# Mutational Analysis of a Designed Minibinder against a Bacterial Fis Family Transcriptional Regulator

The target was a Fis family transcriptional regulator from Bacteria.

Target sequence: MLDPISMVVTALVTGAAAALKPTAEQAIKDAYAGLKELIQRKYERVNIKALEEKPKSKPRQDSVREDLEETDVGQDEEVLRQAQVLLQAIEKQAPEVAGEVGVKLEDIKGGAALRIQDIIASGTGVDVKNAEIQGDIDIKQVRSGQTNNPPK

Starting binder, the first template: SKKLLKKAKRELARMIWEEAEKRMILIILEELRKKGGKMSKKELSAFTSKVVNIYMNAYIDAVKAINQ

Structure prediction before any mutation:
């Protein structure tokens, strides 16, 4: 899920849930409408309407992801920027929507940030917590610069 | 010809993102090492989001250049 398509999926899922509330802030409504218009015009096969009817539905979230994966949306700078605008508005004005649709707040902030954290946690053999991060842990599949030398 | 060009652009963008991902992981791991394991989940999440936003913006600019 560390990719531009995942950012668009997250924006659509949280946007559908946030923007259609009666109390939604205008910035969220406008940003969602902009993203929806771009995708409907450029990628007609993406079924946004089904997501809007039940944005909490995991199967409908997954269906929109599958639709998007069959497009060039991951290389569409206009859509990617609009998805960022929407996610920033949601983070600022309605961050609680993330929990409502099963999206972590971290995914709203970066769109792709969660996978990096999961990769780090996998490489450490521990959940990334407050206490026990060993900086040069076993992350061989990432081709890290193994920096065993002290920084100073 | 157009189909081949479009496929090449898509592959180039994918390769750029894959390289960005590797670099982001290295940056985040170096920050963890520098902090000596004293980085909370919240701090890691905030730092990760900052790095991802920087690289996502750079990726979007690269895609715009590719699509010109």
């Amino acid at each position: 899920m560390l990719d531009p398509i995942s950012m668009v999926v997250t924006a659509l899922v949280t946007g559908a849930a946030a923007a259609l509330k009666p109390t939604a802030e205008q910035a969220i409504k406008d940003a969602y409408a902009g993203l929806k218009e771009l995708i409907q015009r450029k990628y007609e096969r993406v079924n946004i309407k089904a997501l809007e009817e039940k944005p909490k539905s995991k199967p409908r979230q997954d269906s929109v992801r599958e639709d998007l994966e069959e497009t060039d949306v991951g290389q569409d700078e206009e859509v990617l920027r609009q998805a960022q605008v929407l996610l920033q508005a949601i983070e600022k004005q309605a961050p609680e929507v993330a929990g409502e649709v099963g999206v972590k707040l971290e995914d709203i902030k970066g769109g792709a940030a969660l996978r990096i954290q999961d990769i780090i946690a996998s490489g450490t053999g521990v959940d990334v917590k407050n206490a026990e991060i060993q900086g040069d842990i076993d992350i061989k599949q990432v081709r890290s610069g193994q920096t065993n030398n002290p920084p100073k | 010809s157009k189909k081949l060009l479009k496929k090449a652009k898509r592959e180039l963008a994918r390769m750029i993102w894959e390289e960005a991902e590797k670099r982001m992981i290295l940056i985040i791991l170096e920050e963890l090492r520098k902090k000596g394991g004293k980085m909370s989940k919240k701090e890691l999440s905030a730092f990760t989001s900052k790095v991802v936003n920087i690289y996502m913006n750079a990726y979007i600019d690269a895609v715009k250049a590719i699509n010109q």

All structures and binding effects described here were computed, and none was measured in the laboratory.

## 1. Ile28 to Trp and Lys41 to Ile

The first design carried two mutations. Ile28, in the binder's first helix, lay against the target's Ile116, while Lys41, in the second helix, made only slight contact with the target's Lys129. As a variant of the template, the double mutant was predicted to be a much weaker binder of the target. The modelled pose shifted. Trp28 still met Ile116 and also reached the target's Leu2, whereas Ile41 had no lasting contact. The bulk of Trp may have been hard to accommodate beside Ile116, although the two mutations were not separated. The template was retained.

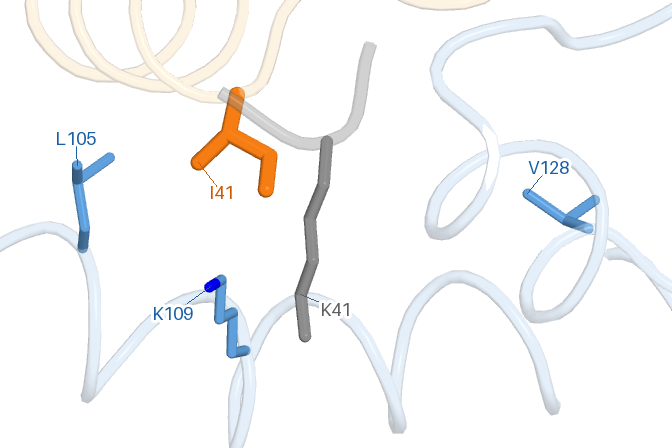
Close-up of Lys41 to Ile near the target's Leu105, Lys109 and Val128, with the old side chain in gray, the new one in orange and the target's residues in blue. Throughout, dashed lines are the polar contacts of just the one model drawn; the text counts only contacts that most of the models share.

## 2. Glu21 to Leu and Val63 to Thr

Glu21, in the first helix, rested against the target's Leu2. Val63, near the end of the second helix, touched the target's Gln75 and Glu77. The variant with both mutations was expected to associate with the target about as readily as the template. After a shift in pose, Leu21 contacted Val142 as well as Leu2, and Thr63 kept Gln75 but lost Glu77. The added nonpolar contact at position 21 may have offset the loss at position 63. The template was unchanged.

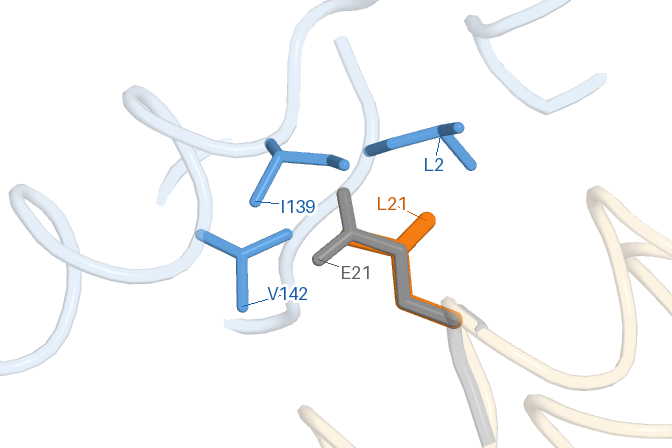
Close-up of Glu21 to Leu near the target's Leu2, Ile139 and Val142, with the old binder laid onto the new pose.

## 3. Lys41 to Arg and Ile60 to Asn

Lys41 was mutated again, this time with its positive charge preserved. Ile60, in the second helix, sat among the target's Glu77, Leu80, Arg81 and Gln84. As far as binding the target was concerned, the pair was predicted to be strongly detrimental. The binder adopted a different pose, in which Asn60 formed a hydrogen bond with the target's Asp72 and touched Gln75, while Arg41 held no steady contact. Polar Asn probably could not replace the nonpolar contact of Ile60 with Leu80, though a contribution from position 41 cannot be excluded. The template was retained.

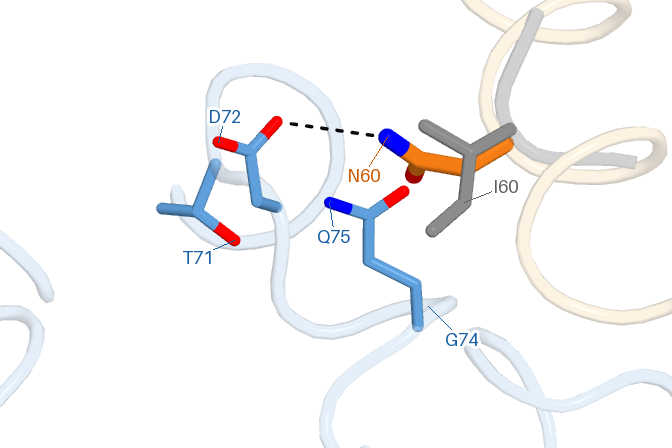
Close-up of Ile60 to Asn near the target's Thr71, Asp72, Gly74 and Gln75, with the old binder laid onto the new pose.

## 4. Ala13 to Gln and Tyr59 to Val

Ala13, in the first helix, lay against the target's Gln75. Tyr59, in the second, touched the target's Pro4 and Leu80, and its side chain hydrogen-bonded to the backbone of Gly74. As a variant of the template, this design was predicted to be a much weaker binder. The model gave no reliable placement, so no new contacts could be assigned. Val has neither the aromatic ring nor the hydroxyl group of Tyr, which may account for part of the loss; the share due to Gln13 is unknown. The template was retained.

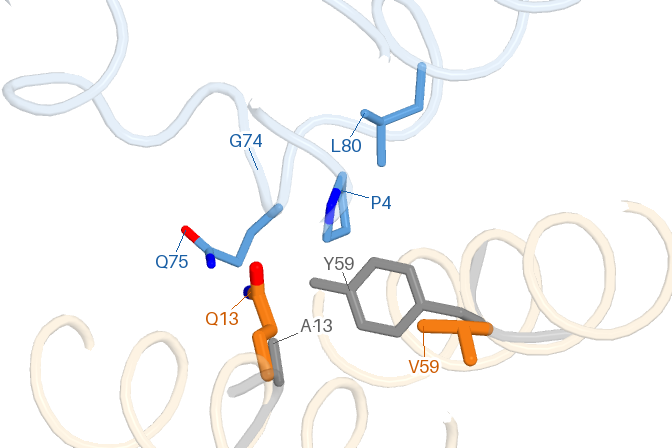
Close-up of Tyr59 to Val and Ala13 to Gln near the target's Pro4, Gly74, Gln75 and Leu80, with the variant laid onto the earlier pose.

## 5. Arg10 to Phe and Val63 to Arg

Arg10, in the first helix, formed a salt bridge with the target's Asp72, and Val63 touched Gln75 and Glu77. The variant carrying both mutations was expected to associate far less readily than the template. Its position on the target could not be modelled with confidence. Phe is uncharged and cannot form a salt bridge with Asp72, a plausible cause of the loss, but the effect of Arg63 was not isolated. The template was retained.

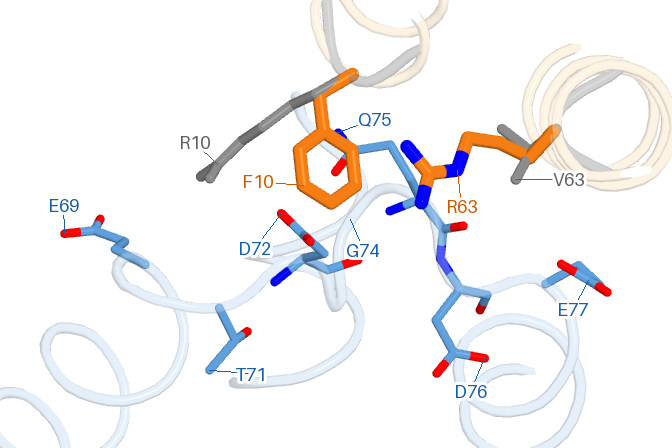
Close-up of Val63 to Arg and Arg10 to Phe near target residues including Asp72, Gln75 and Glu77, with the variant laid onto the earlier pose.

## 6. Arg10 to Lys and Leu29 to Ile

Arg10 was mutated a second time, now to another basic residue. Leu29, also in the first helix, lay against the target's Ile120. As far as binding the target was concerned, the two mutations together were predicted to be neutral. The pose shifted, yet Lys10 kept the salt bridge with Asp72 and also touched Gln75. Ile29 lost its steady contact. The preserved positive charge at position 10 probably helped to maintain binding. The template was unchanged.

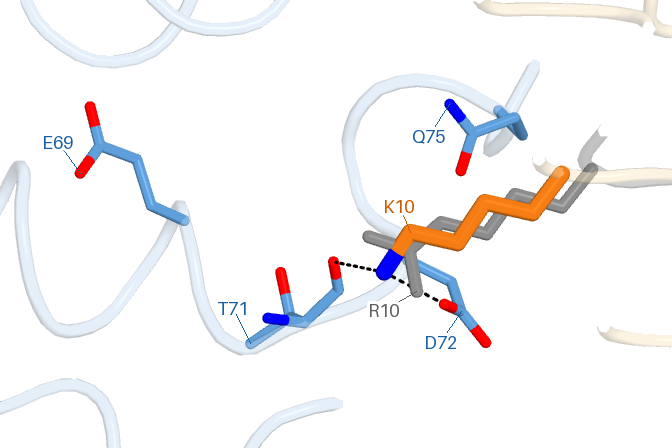
Close-up of Arg10 to Lys near the target's Glu69, Thr71, Asp72 and Gln75.

## 7. Ile28 to Asp and Asn67 to Met

Ile28 met the target's Ile116, and Asn67, close to the end of the second helix, hydrogen-bonded through its side chain to the backbone of the target's Gln75. As a variant of the template, the double mutant was computed to be a much weaker binder. The model did not settle on a dependable pose. A charged Asp is poorly suited to a nonpolar neighbor such as Ile116, and this may have contributed, as may the loss of the Asn67 side chain. The template was retained.

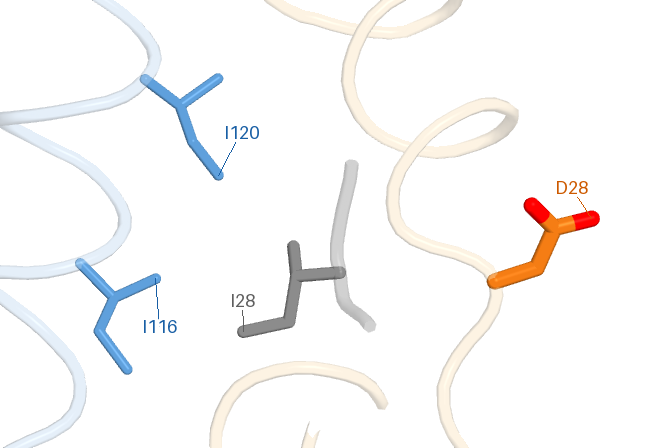
Close-up of Ile28 to Asp near the target's Ile116 and Ile120, with the variant laid onto the earlier pose.

## 8. Lys38 to Asn and Leu44 to Tyr

Lys38, in the loop between the helices, had no steady contact with the target. Leu44, early in the second helix, only grazed the target's Gln117 and Val128. The variant with both mutations was predicted to associate with the target far less readily than the template. No trustworthy pose was obtained. The larger, more polar Tyr may have fitted poorly at position 44, but the slight contacts of the original residues do not explain so large an effect. The template was retained.

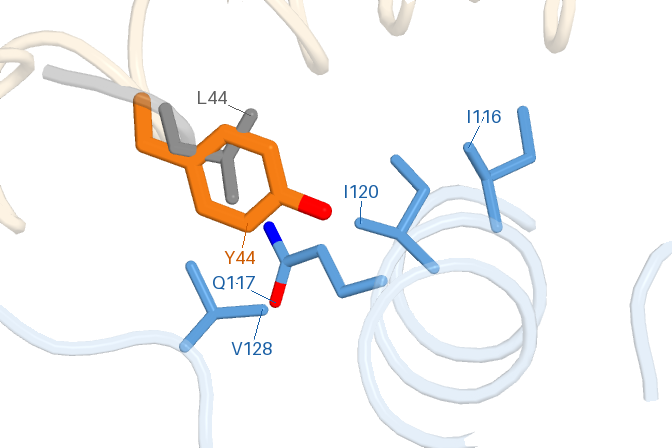
Close-up of Leu44 to Tyr near the target's Ile116, Gln117, Ile120 and Val128, with the variant laid onto the earlier pose.

## 9. Lys42 to Glu and Val52 to Ser

Lys42, in the second helix, made no lasting contact with the target. Val52, in the same helix, lay against the target's Gly110 and Ala113. As far as binding the target was concerned, this pair was predicted to be beneficial. The pose shifted, Ser52 came to rest against Ala112, and Glu42 remained without contact. A smaller side chain may suit the small residues of this part of the target, although the contribution of Glu42 was not isolated. Both mutations were carried forward in a new template.

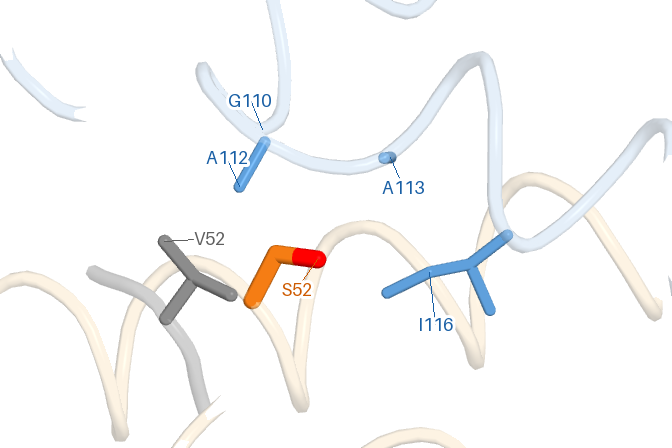
Close-up of Val52 to Ser near the target's Gly110, Ala112, Ala113 and Ile116.

## 10. Ser52 to Thr and Met56 to Ile

In the new template, Ser52 touched the target's Ala112, and Met56, one turn further along the helix, lay against Pro4 and Met7. As a variant of this template, the design was predicted to be a much weaker binder. After a shift in pose, Thr52 made only light contact with Gly110 and Ala113, and Ile56 kept Met7 but lost Pro4. Trp17 of the binder gained contact with the target's Leu2. The shorter reach of Ile compared with Met may explain the loss of Pro4; the effect of Thr52 was not separated. The template was retained.

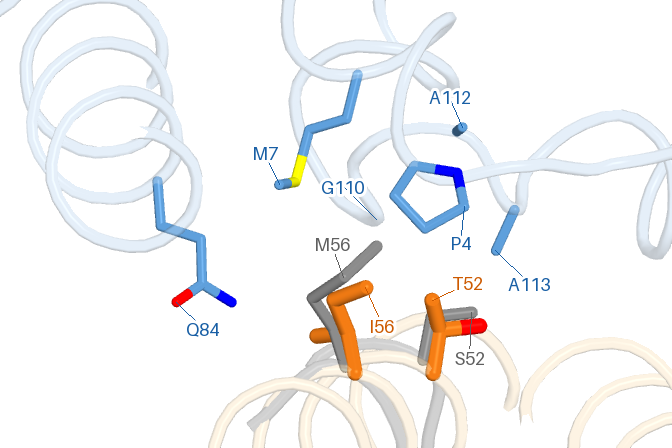
Close-up of Met56 to Ile and Ser52 to Thr near target residues including Pro4, Met7, Gly110 and Ala112.

## 11. Leu32 to Val and Ile60 to Thr

Leu32, in the first helix, had no steady contact with the target, while Ile60 again touched Glu77, Leu80, Arg81 and Gln84. The variant with both mutations was expected to associate far less readily than the template. In the shifted pose, Thr60 retained Glu77 and Arg81 but lost Leu80 and Gln84, and Val32 lightly met Val126 and Val128. New contacts also appeared: the binder's Glu21 formed a salt bridge with the target's Arg115, and its Ser45 touched Glu106. These did not rescue the prediction, perhaps because the smaller, more polar Thr gave up nonpolar contact. The template was retained.

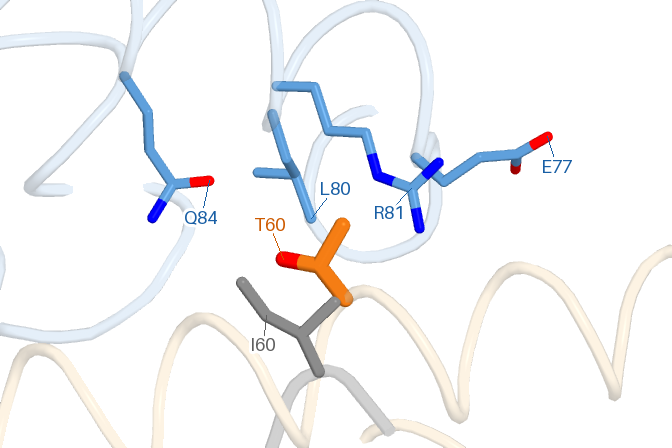
Close-up of Ile60 to Thr near the target's Glu77, Leu80, Arg81 and Gln84.

## 12. Thr48 to Ala and Ala58 to Ile

Thr48, in the second helix, lay against the target's Ala113. Ala58, further along that helix, had no steady contact with the target. As far as binding the target was concerned, the two mutations together were predicted to be beneficial. The pose shifted, leaving Ala48 in light contact with Gly111, Ala112 and Ala113, and Ile58 still without contact. These changes do not clearly explain the gain, and neither mutation can be credited alone. Both were carried forward, joining Glu42 and Ser52 in the template.

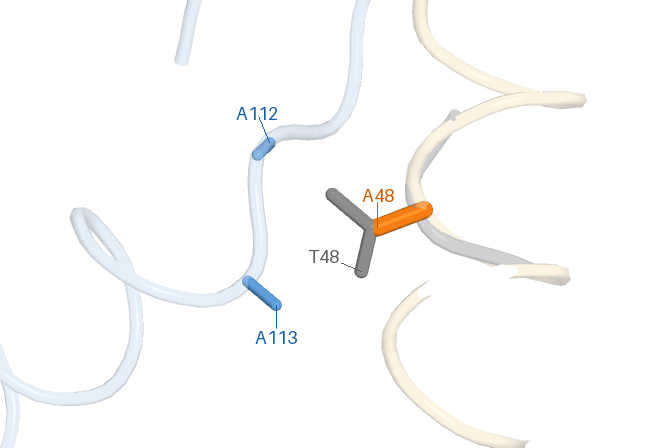
Close-up of Thr48 to Ala near the target's Ala112 and Ala113, with the old binder laid onto the new pose.

## 13. Trp17 to Ile and Ile60 to Lys

Trp17, in the first helix, now lay against the target's Asp3 and Pro4, and Ile60 kept its four neighbors, Glu77, Leu80, Arg81 and Gln84. As a variant of the template, the double mutant was predicted to be a much weaker binder. Its pose was too uncertain for contacts to be assigned. Charged Lys is a poor substitute for Ile beside Leu80, which may have contributed, but the loss of the Trp17 ring could also have mattered. The template was retained.

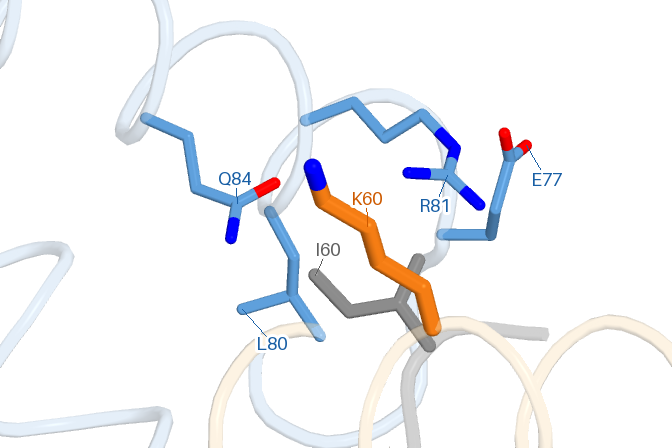
Close-up of Ile60 to Lys near the target's Glu77, Leu80, Arg81 and Gln84, with the variant laid onto the earlier pose.

## 14. Arg10 to Glu and Val63 to Glu

Arg10 held its salt bridge with the target's Asp72 and also touched Gln75, which Val63 contacted as well. The variant with both mutations was expected to associate far less readily than the template. Again, no reliable pose emerged. Glu10 would place a negative charge near the negatively charged Asp72, a likely source of repulsion, although Glu63 was introduced at the same time. The template was retained.

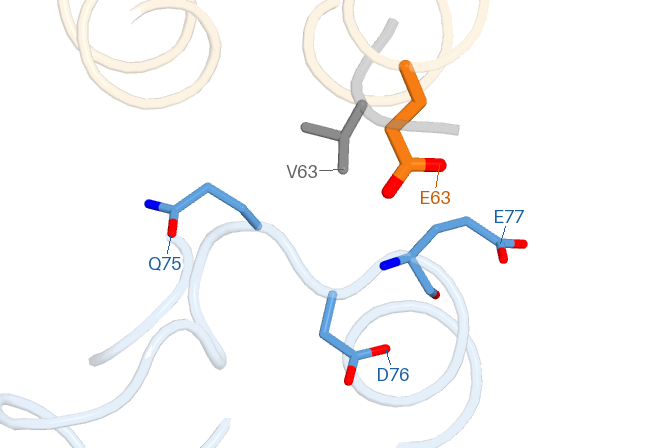
Close-up of Val63 to Glu near the target's Gln75, Asp76 and Glu77, with the variant laid onto the earlier pose.

## 15. Ile28 to Leu and Lys64 to Gln

Ile28 lay against the target's Ile116, and Lys64, in the second helix, touched Glu77. As far as binding the target was concerned, the pair was predicted to be neutral. With a shift in pose, Leu28 met Leu114 as well as Ile116, while Gln64 kept Glu77 and formed a hydrogen bond with Arg81. Leu is nonpolar and similar in size to Ile, which probably explains why it was tolerated. The template was unchanged.

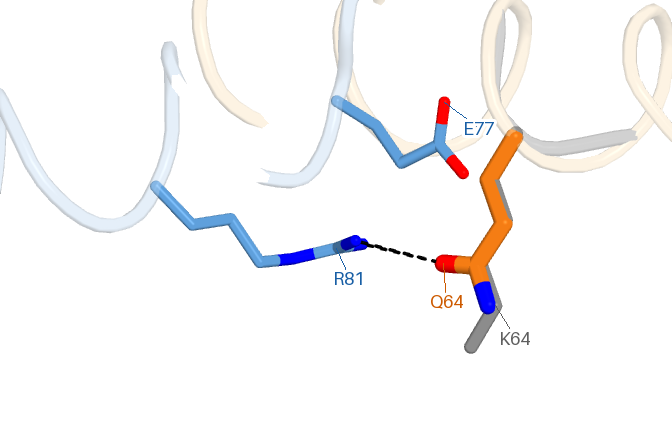
Close-up of Lys64 to Gln near the target's Glu77 and Arg81, with the old binder laid onto the new pose.

## 16. Arg33 to His and Ser52 to Leu

Arg33, in the first helix, had no steady contact with the target. Ser52 lightly touched Met1, Gly110, Gly111 and Ala112. As a variant of the template, this design was predicted to be a much weaker binder. The pose shifted, and Leu52 lay against Leu2 and Gly110, while His33 remained without contact. The larger Leu may have been too bulky for this site, though His33 was not tested separately. The template was retained.

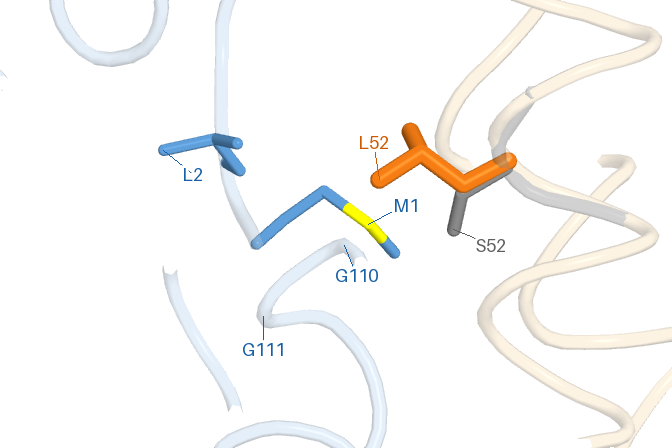
Close-up of Ser52 to Leu near the target's Met1, Leu2, Gly110 and Gly111, with the old binder laid onto the new pose.

## 17. Glu21 to Gln and Lys38 to Asp

In the current template, Glu21 touched the target's Met1 and formed a salt bridge with Arg115. Lys38, in the loop, had no steady contact. The variant with both mutations was expected to associate far less readily than the template. Gln21 kept Met1 but, being uncharged, could not maintain the salt bridge, a probable contributor to the loss. Asp38 made no steady contact. The shifted pose also cost Met56 its contacts with Pro4 and Met7, and Asn57 its hydrogen bond with Gln84. Trp17 gained Met7, Met24 gained Ala112 and Met56 gained Leu80. The template was retained.

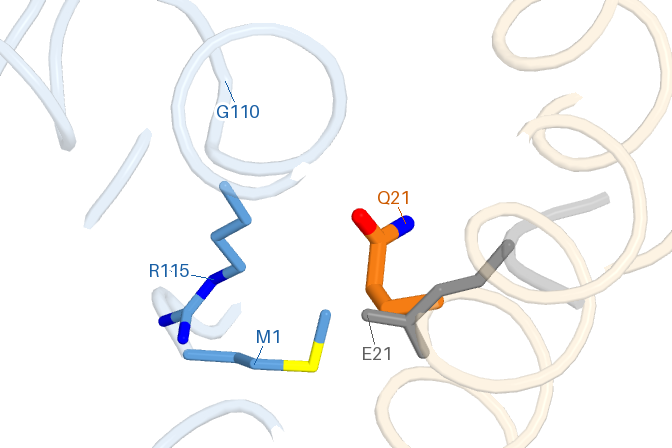
Close-up of Glu21 to Gln near the target's Met1, Gly110 and Arg115.

## 18. Met24 to Ile and Ile25 to Trp

Met24, in the first helix, lay against the target's Met1, which the neighboring Ile25 only grazed. As far as binding the target was concerned, the pair was predicted to be neutral. In the shifted pose, Ile24 kept Met1, and Trp25 reached Leu114, Ile119, Pro150 and Pro151. Why these additional contacts brought no predicted gain is not evident from the model. The template was unchanged.

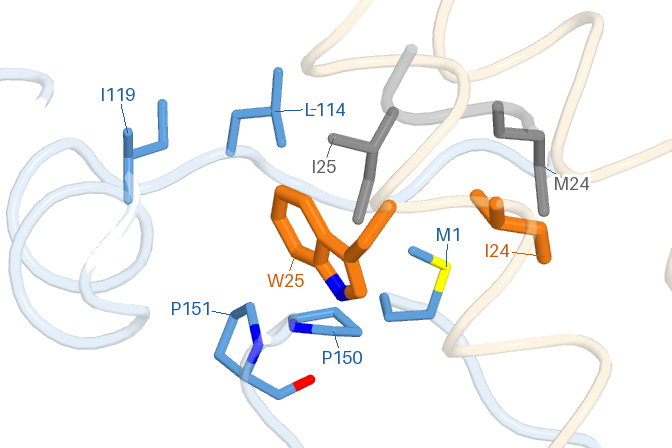
Close-up of Ile25 to Trp and Met24 to Ile near the target's Met1, Leu114, Ile119, Pro150 and Pro151.

## The Final Design

The best design overall was the template established in the twelfth design. It differed from the starting binder by Lys42 to Glu, Thr48 to Ala, Val52 to Ser and Ala58 to Ile, and was predicted to bind far better than that binder.

Final binder sequence: SKKLLKKAKRELARMIWEEAEKRMILIILEELRKKGGKMSKEELSAFASKVSNIYMNIYIDAVKAINQ

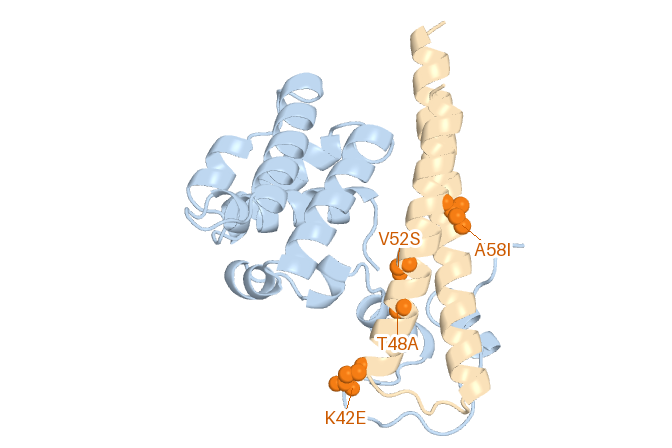
The whole final complex, with the target in pale blue, the binder in pale orange and the side chains that differ from the start shown as orange spheres.

## What This Target Wants from a Binder

The predictions favor a nonpolar side chain at binder position 60, beside the target's Leu80. Asn, Thr and Lys all accompanied large losses there, each with a different partner mutation. Position 10 favors a positive charge facing the target's Asp72: Lys was tolerated, whereas Phe and Glu appeared in much weaker designs. At position 28, next to Ile116, Ile and Leu appear interchangeable, while Trp and Asp are best avoided.

Near the target's Gly110 to Ala113, small side chains are favored. Ser52 arrived with a gain, and the larger Thr and Leu with large losses; Ala48 also arrived with a gain, but together with Ile58. At position 21, an acidic residue seems valuable once it pairs with Arg115, although Leu was tolerated in the starting design, where that salt bridge was absent.

Trp17, Met56, Tyr59 and Asn67 are best kept, on the more limited evidence of one paired test each. Position 63 tolerated Thr, but both designs with a charged residue there were much weaker, and both also altered Arg10. Lys and Gln appear equally acceptable at position 64. The salt bridges from Lys6 to Asp72 and from Asp61 to Arg81 were never tested, but they are sensible features to preserve. Because every design combined two mutations, all these preferences remain provisional.